The target is deoxyribose-phosphate aldolase from Staphylococcus.

Target sequence: MKPESTRLQIDQIIEEAKAYHFKYVCVKPTNVKYAAERLADTEVLICTLIRFPLGASTTATKAFETEDAIQNGADEIDMVINIGAIKDERFDDVQQDIEEVVKAANGHTEKVIIETVSLDHDEMAKAVELTKTACADYVK

Starting nanobody (VHH), numbered sequentially along the chain rather than by an antibody scheme: QVQLVESGGGLVQAEGSLRLSCLVSGDDFENLTKGWYRQAPGKQREFVARIRGANIIAYADSVRGRFTISKDNSKKTLYLQMGSLQPEDTAVYYCRLLAREFYWGQGTQVTVSS

In silico complex, binder last:
């Protein structure tokens, strides 16, 4: 059952983070506020993942999701790079998406996730380059 | 590049009050997770209070009900209102931004006399 299972998973992650002194926990955007409340008295950073389907979301929608997560207590923003756009060599689109999330993060850390199993060496090198040009803080 | 400057410490009698301020230089104050810690002589630095996001607040049990954390985004200033002060509240009080990078202020001394 979806809500109860998800809550149990979040509660376990929170308990592990406290017990093992994790630097951060990563939760879905809908769980950011709950995690921030449960970890409020700790130094654990709250990370969330911003996703967008290829071609389905506007830059304004992604920026709004980022801003909302930050108000709810997220300390770090992760995004998945657009693999399809990399393969299509639409590099300006990729860079612009990263730049808009960095801007919406407003000084909070942004990490760009590259799914290495989907990219060859040259594509990975390009993804890293675009991420650096867009001033994201980390690449995974 | 980010600097934190605490002020407002001093000598106060038991049951008195003080208000600490932490001015944050830098751009992104509003929703960064920020808080207060303290270190008494011979003890480890300990958590006092924290704000996450817009208004998610936590206190250490030893100060709950006596201390109030707040912020003023327009002044980029974090506050700690300390009431019903006791001698065991004597410590250097530090402001901290919670991030992967290490951000601490230099501290302000609070001394509570009987």
């Amino acid at each position: 059952m979806k809500p109860e299972s998800t809550r149990l998973q979040i509660d376990q992650i929170i308990e592990e983070a406290k017990a093992y002194h994790f630097k951060y926990v990563c939760v879905k955007p809908t769980n950011v506020k709950y995690a921030a409340e449960r970890l409020a008295d700790t130094e654990v950073l709250i990370c969330t993942l911003i996703r967008f389907p290829l071609g389905a979301s506007t830059t304004a929608t992604k920026a709004f999701e980022t801003e909302d997560a930050i108000q709810n207590g997220a300390d770090e923003i992760d995004m998945v790079i657009n693999i399809g756009a990399i393969k299509d060599e639409r590099f300006d689109d990729v860079q612009q998406d990263i730049e808009e999330v960095v801007k919406a993060a407003n000084g909070h850390t942004e990490k760009v996730i590259i799914e290495t199993v989907s990219l060859d060496h040259d594509e990975m090198a390009k993804a890293v380059e675009l991420t650096k040009t867009a001033c994201a803080d980390y690449v995974k | 590049q980010v600097q934190l400057v605490e002020s407002g410490g001093g000598l106060v009698q038991a049951e008195g009050s003080l208000r600490l301020s932490c001015l944050v230089s830098g751009d992104d104050f509003e929703n960064l997770t920020k808080g207060w810690y303290r270190q008494a002589p011979g003890k480890q630095r300990e958590f006092v209070a924290r704000i996450r996001g817009a208004n998610i607040i936590a206190y250490a049990d030893s100060v709950r009900g006596r201390f109030t954390i707040s912020k003023d985004n327009s002044k980029k200033t974090l506050y700690l209102q300390m009431g019903s002060l006791q001698p065991e509240d004597t410590a250097v009080y530090y402001c901290r931004l919670l991030a992967r990078e290490f951000y601490w202020g230099q501290g302000t001394q609070v001394t509570v006399s009987s």

All structures and binding effects described here are computed predictions, not experimental measurements.

## Round 1: Ile56Tyr

The replacement Ile56Tyr, in the binder's CDR2, is predicted to bind far worse than the starting design. Ile56 packs against Ala36 and Glu37 on a target helix, whereas the tyrosine variant cannot be placed reliably on the target. A compact aliphatic side chain suits the shallow surface around an alanine, and the longer, rigid ring may not fit there. The starting design remains the parent sequence.

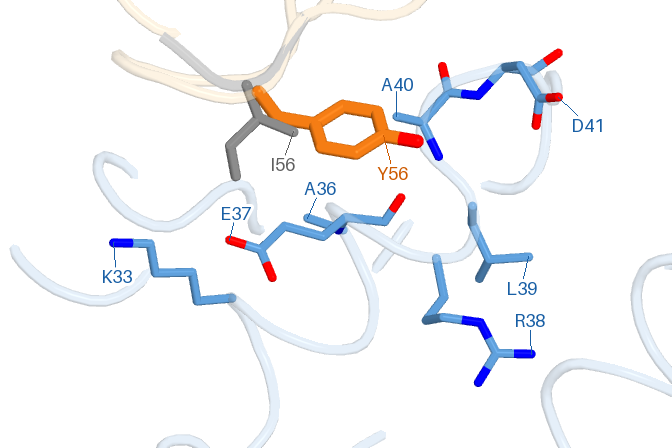
Ile56Tyr laid onto the parent's pose near target Ala36 and Glu37, with the old side chain gray, the new one orange and target residues blue. Only one of the repeated predictions is pictured each time, with dashes for its possible hydrogen bonds; the discussion ignores those that don't recur across predictions.

## Round 2: Leu32Val

With Leu32Val in CDR1, predicted binding is essentially unchanged. Leu32 rests against target His108, which the shorter valine only grazes, and binder Asp28 gains a hydrogen bond to target Asn106. Either the leucine contact contributes little or the new bond offsets its loss. The parent sequence keeps leucine.

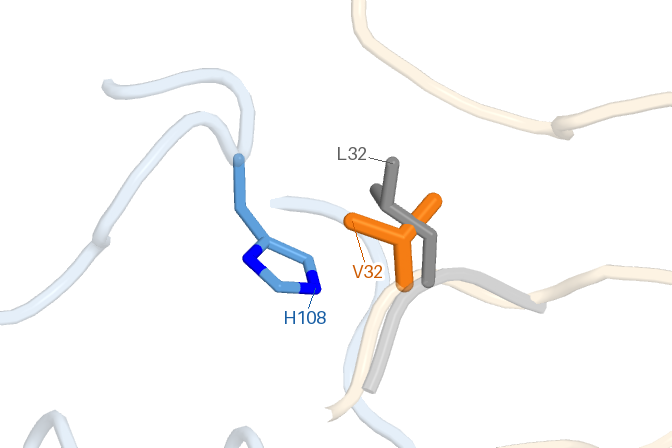
Leu32Val beside target His108.

## Round 3: Thr33Ala

Thr33Ala, also in CDR1, gives a poorer predicted binder. Thr33 hydrogen-bonds to target Asp75, while alanine has no hydroxyl to offer the carboxylate and makes only marginal contact. Binder Arg52 changes too: it gains packing against target Gly73 but loses its packing on Ala36 and Ala40 and its hydrogen bond to the Thr42 backbone. The threonine may therefore both engage Asp75 and help position this arginine, and it is retained.

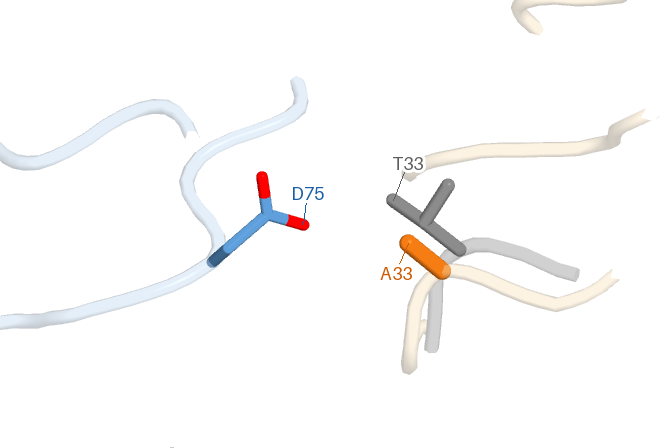
Thr33Ala beside target Asp75.

## Round 4: Arg100Phe

Arg100Phe in CDR3 is predicted to destabilize the complex severely. Arg100 has no persistent target contact in the parent sequence, yet the phenylalanine variant has no dependable binding pose. The contacts do not explain this result, although a change in the loop's shape or charge could be responsible. Arginine stays.

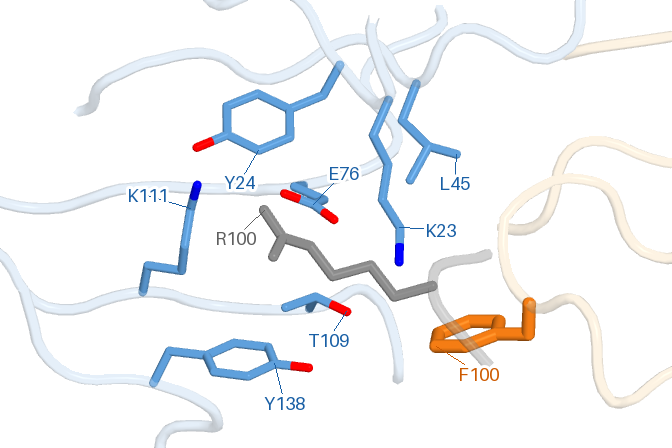
Arg100Phe laid onto the parent's pose, with target Tyr24, Leu45, Thr109 and Tyr138 among the residues drawn.

## Round 5: Gly53Arg

The modelled interface deteriorates sharply with Gly53Arg in CDR2. Gly53 lies just within reach of target Ile70, Gln71 and Gly73, and with arginine in its place no convincing complex emerges. There is probably too little room for a long side chain, particularly as the adjacent binder Ala54 comes close enough for a backbone-to-backbone hydrogen bond with target Gln71. Glycine may also permit a turn that other residues adopt less easily. The replacement is dropped.

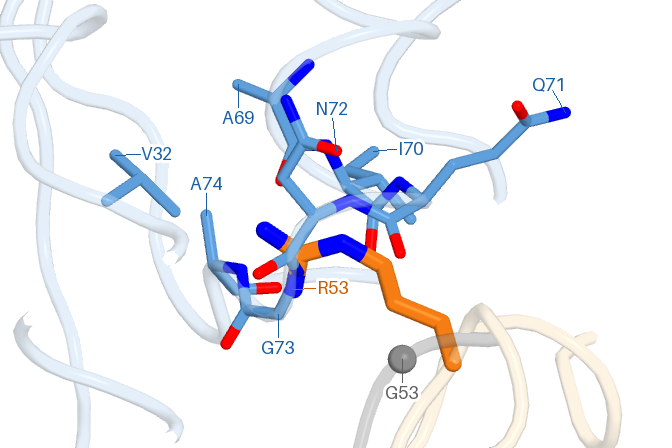
Gly53Arg laid onto the parent's pose near target Ile70, Gln71 and Gly73.

## Round 6: Arg52Pro

Arg52Pro in CDR2 yields a much poorer predicted binder. Arg52 forms a salt bridge with target Asp75, hydrogen-bonds to the backbone of Leu39, Thr42 and Val44, and packs against Ala36 and Ala40. Its guanidinium group is well suited to a site that combines a carboxylate with backbone carbonyls. Proline offers neither the reach, the charge nor the hydrogen-bond donors, which plausibly explains why the variant finds no well-defined pose. The parent sequence is kept.

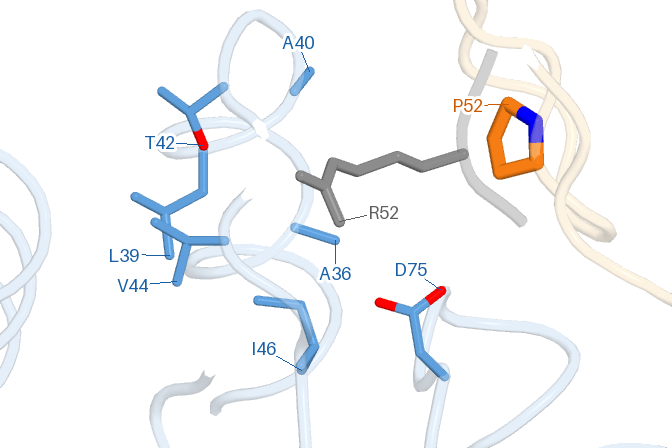
Arg52Pro near target Leu39, Thr42, Val44 and Asp75.

## Round 7: Leu98Met

Leu98Met in CDR3 leaves the modelled interface about as good as before. Both side chains pack against Leu45 on a target strand. The two are similar in size and nonpolar character, so this contact appears to depend more on hydrophobicity than on exact shape. With no clear gain, leucine remains.

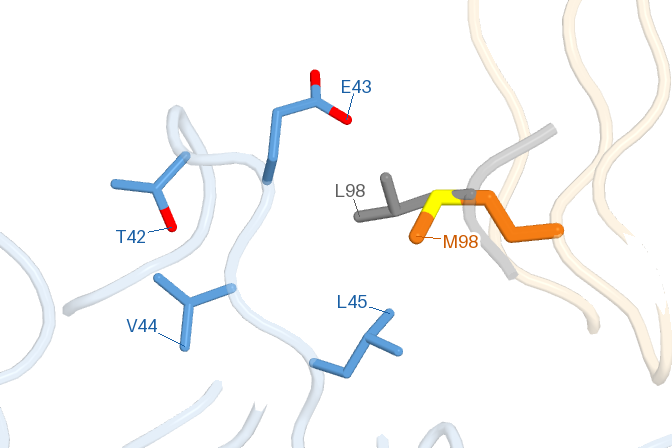
Leu98Met beside target Leu45 and the preceding Thr42, Glu43 and Val44.

## Round 8: Asn31Tyr

The modelled interface improves with Asn31Tyr in CDR1. Asn31 packs against target Ile70, while Tyr31 covers both Ile70 and Gln71 and adds a hydrogen bond from its own backbone to target His108. The broad ring probably makes a better partner for this partly nonpolar stretch of helix than a small amide does. Because the new bond comes from the main chain, part of the benefit may lie in how the loop is seated. This variant becomes the parent sequence.

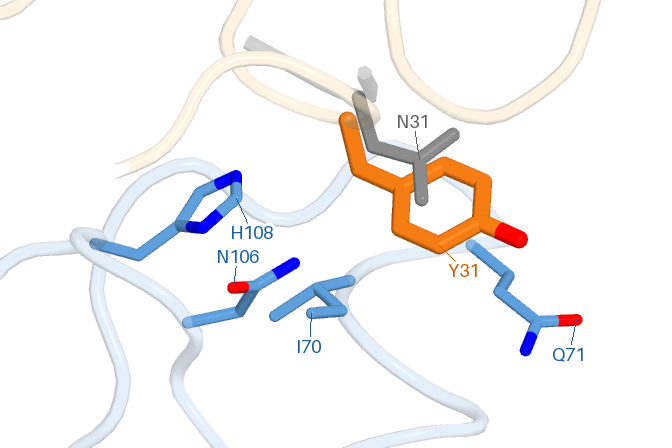
Asn31Tyr with target Ile70, Gln71, Asn106 and His108.

## Round 9: Ala99Pro

Ala99Pro in CDR3 is predicted to bind much worse than the new parent sequence. Ala99 makes no lasting contact with the target, so no lost interaction accounts for the variant's failure to settle into a credible pose. Proline restricts the backbone and removes its amide hydrogen, which could distort the loop that presents binder Leu98 to target Leu45. Alanine is retained.

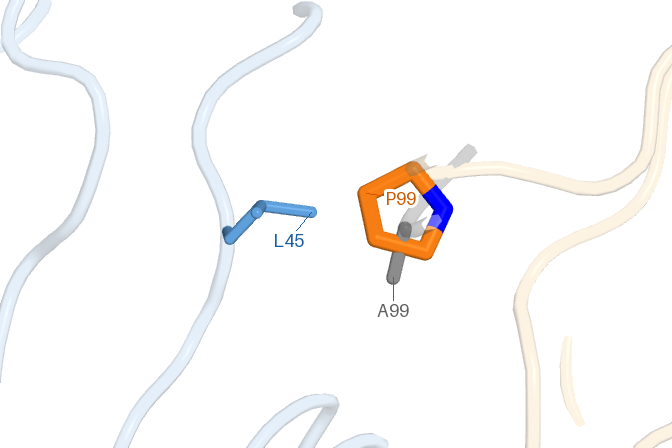
Ala99Pro laid onto the parent's pose near target Leu45.

## Round 10: Ile56Arg

Ile56Arg in CDR2 is predicted to destabilize the complex markedly. The isoleucine packs against target Ala36 and Glu37, and although arginine could in principle pair with that glutamate, the variant has no reliable pose. Together with the tyrosine result, this suggests that the site favors a compact nonpolar side chain over a larger, more polar one. The replacement is discarded.

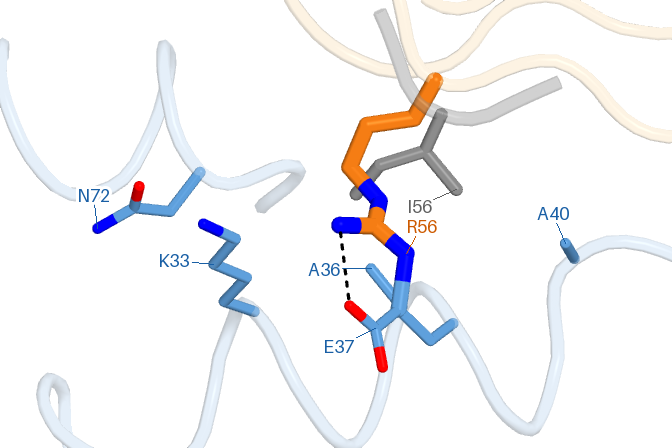
Ile56Arg near target Lys33, Ala36, Glu37 and Ala40.

## Round 11: Leu98Asp

The Leu98Asp variant, altered in CDR3, is predicted to bind worse. Leucine packs against target Leu45, whereas aspartate keeps no consistent contact with the target. A short, charged side chain is a poor match for a hydrocarbon surface, an interpretation that also fits the tolerance of methionine here. Leucine stays in the parent sequence.

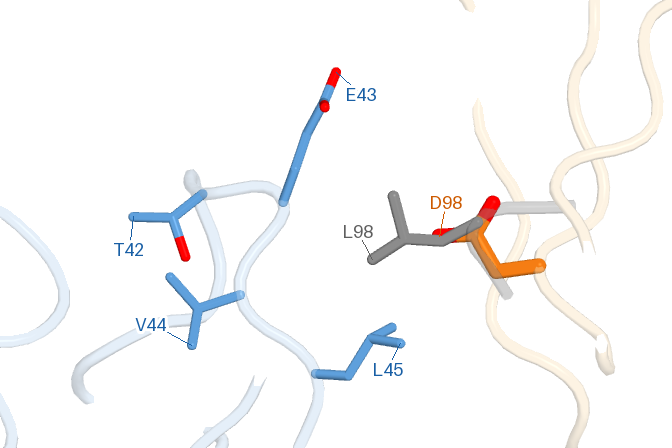
Leu98Asp near target Glu43 and Leu45.

## Round 12: Asp28Tyr

Asp28Tyr in CDR1 produces a far better predicted binder. Tyr28 packs against the same target loop residues as Asp28, namely Asn106 and Gly107, and binder Arg100 gains a hydrogen bond to the backbone of target Cys135. The contacts alone do not clearly explain so large a gain. A flat ring may lie well against the backbone exposed at a glycine, and removing a negative charge may avoid the cost of stripping water from a carboxylate. The variant, carrying Asp28Tyr+Asn31Tyr, becomes the parent sequence.

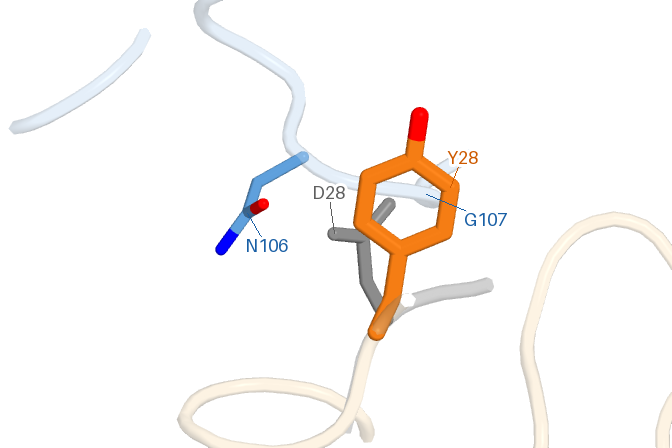
Asp28Tyr against target Asn106 and Gly107.

## Round 13: Arg52Thr

With Arg52Thr in CDR2, the modelled interface deteriorates severely. In the current parent sequence, Arg52 forms a salt bridge with target Asp75 and hydrogen-bonds to the backbone of Thr42 and Val44, while the threonine variant cannot be docked with confidence. Threonine can donate a hydrogen bond but is short and uncharged. Since it fares badly without proline's backbone constraint, loss of the arginine side chain is the likely cause in both cases. Arginine is kept.

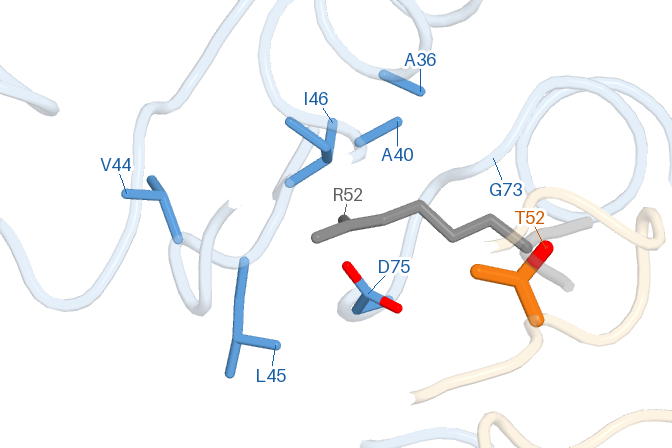
Arg52Thr near target Ala40, Val44 and Asp75.

## Round 14: Ile56Arg

Ile56Arg, now made in the parent sequence that includes Tyr28, is again predicted to bind far worse. The packing of Ile56 against target Ala36 and Glu37 gives way to a complex with no settled pose. The gain in CDR1 evidently does not compensate for this change in CDR2, and isoleucine remains.

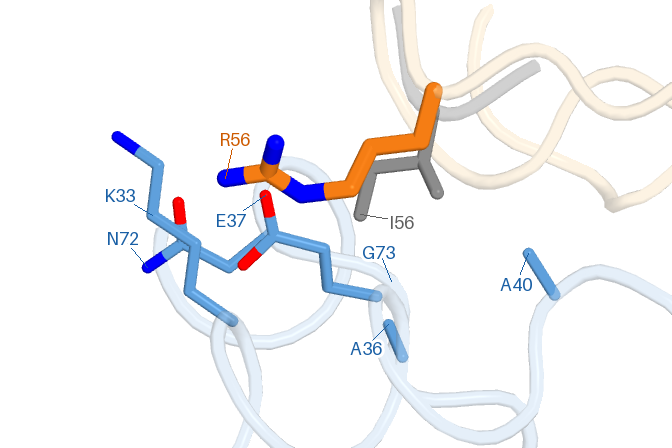
Ile56Arg with target Lys33, Ala36, Glu37, Asn72 and Gly73.

## Round 15: Tyr28Phe

Tyr28Phe in CDR1 makes no appreciable difference to predicted binding. Phenylalanine packs against target Asn106 and Gly107, as tyrosine does. The hydroxyl thus appears dispensable, which points to the uncharged aromatic ring as the source of the advantage over aspartate. The parent sequence keeps tyrosine.

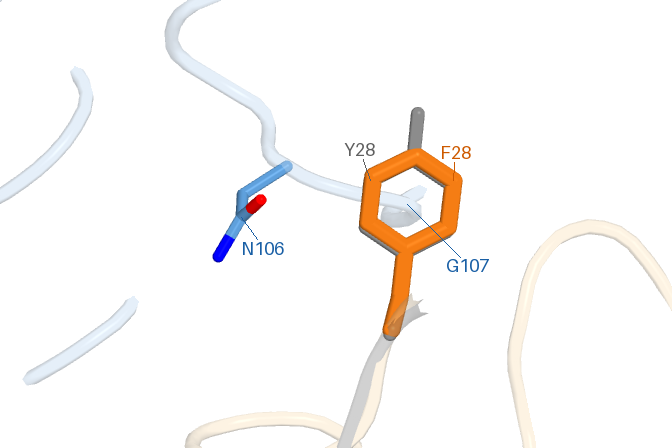
Tyr28Phe against target Asn106 and Gly107.

## Final design

The best design carries Asp28Tyr+Asn31Tyr. It is predicted to bind far better than the starting nanobody, and its interface is modelled with confidence.

Final sequence: QVQLVESGGGLVQAEGSLRLSCLVSGDYFEYLTKGWYRQAPGKQREFVARIRGANIIAYADSVRGRFTISKDNSKKTLYLQMGSLQPEDTAVYYCRLLAREFYWGQGTQVTVSS

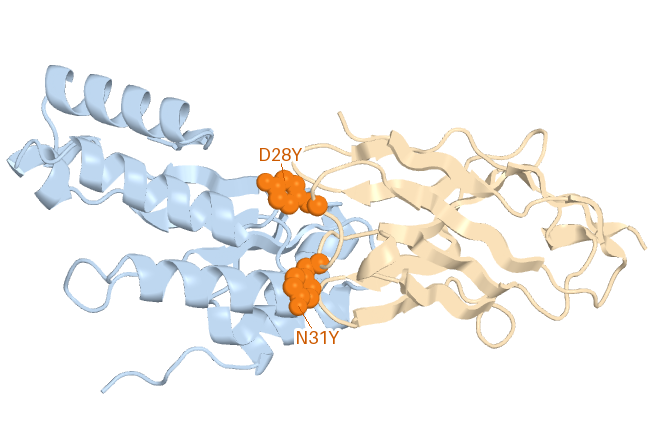
The whole final complex, with the target pale blue, the binder pale orange and the side chains that differ from the start as orange spheres.

## What the target wants from a binder

The predictions favor aromatic side chains in CDR1: tyrosine or phenylalanine at binder position 28 against target Asn106 and Gly107, and tyrosine at 31 against Ile70 and Gln71. They also favor a polar anchor at target Asp75, formed by the hydroxyl of binder Thr33 and the long, positive side chain of Arg52. Binder position 56 is best served by compact isoleucine against target Ala36 and Glu37, and position 98 by leucine or methionine against Leu45. Position 32 accepts leucine or valine.

Other modelled contacts are untested by replacement. Binder Tyr37, Arg50 and Arg96 converge on target Glu43, Phe47 and Ala58 pack against Asp41, and the Ala54 backbone bonds to Gln71. In the final design, binder Arg100 also forms a salt bridge with target Asp137 and hydrogen bonds to the backbone of Gly107 and Cys135.

The predictions argue against removing the binder's Arg52 or the hydroxyl at 33, placing arginine at 53, enlarging 56 to tyrosine or arginine, and putting a negative charge at 28 or 98. They also disfavor proline at 99 and phenylalanine at 100, even though neither position has a steady target contact in the sequence where it is replaced.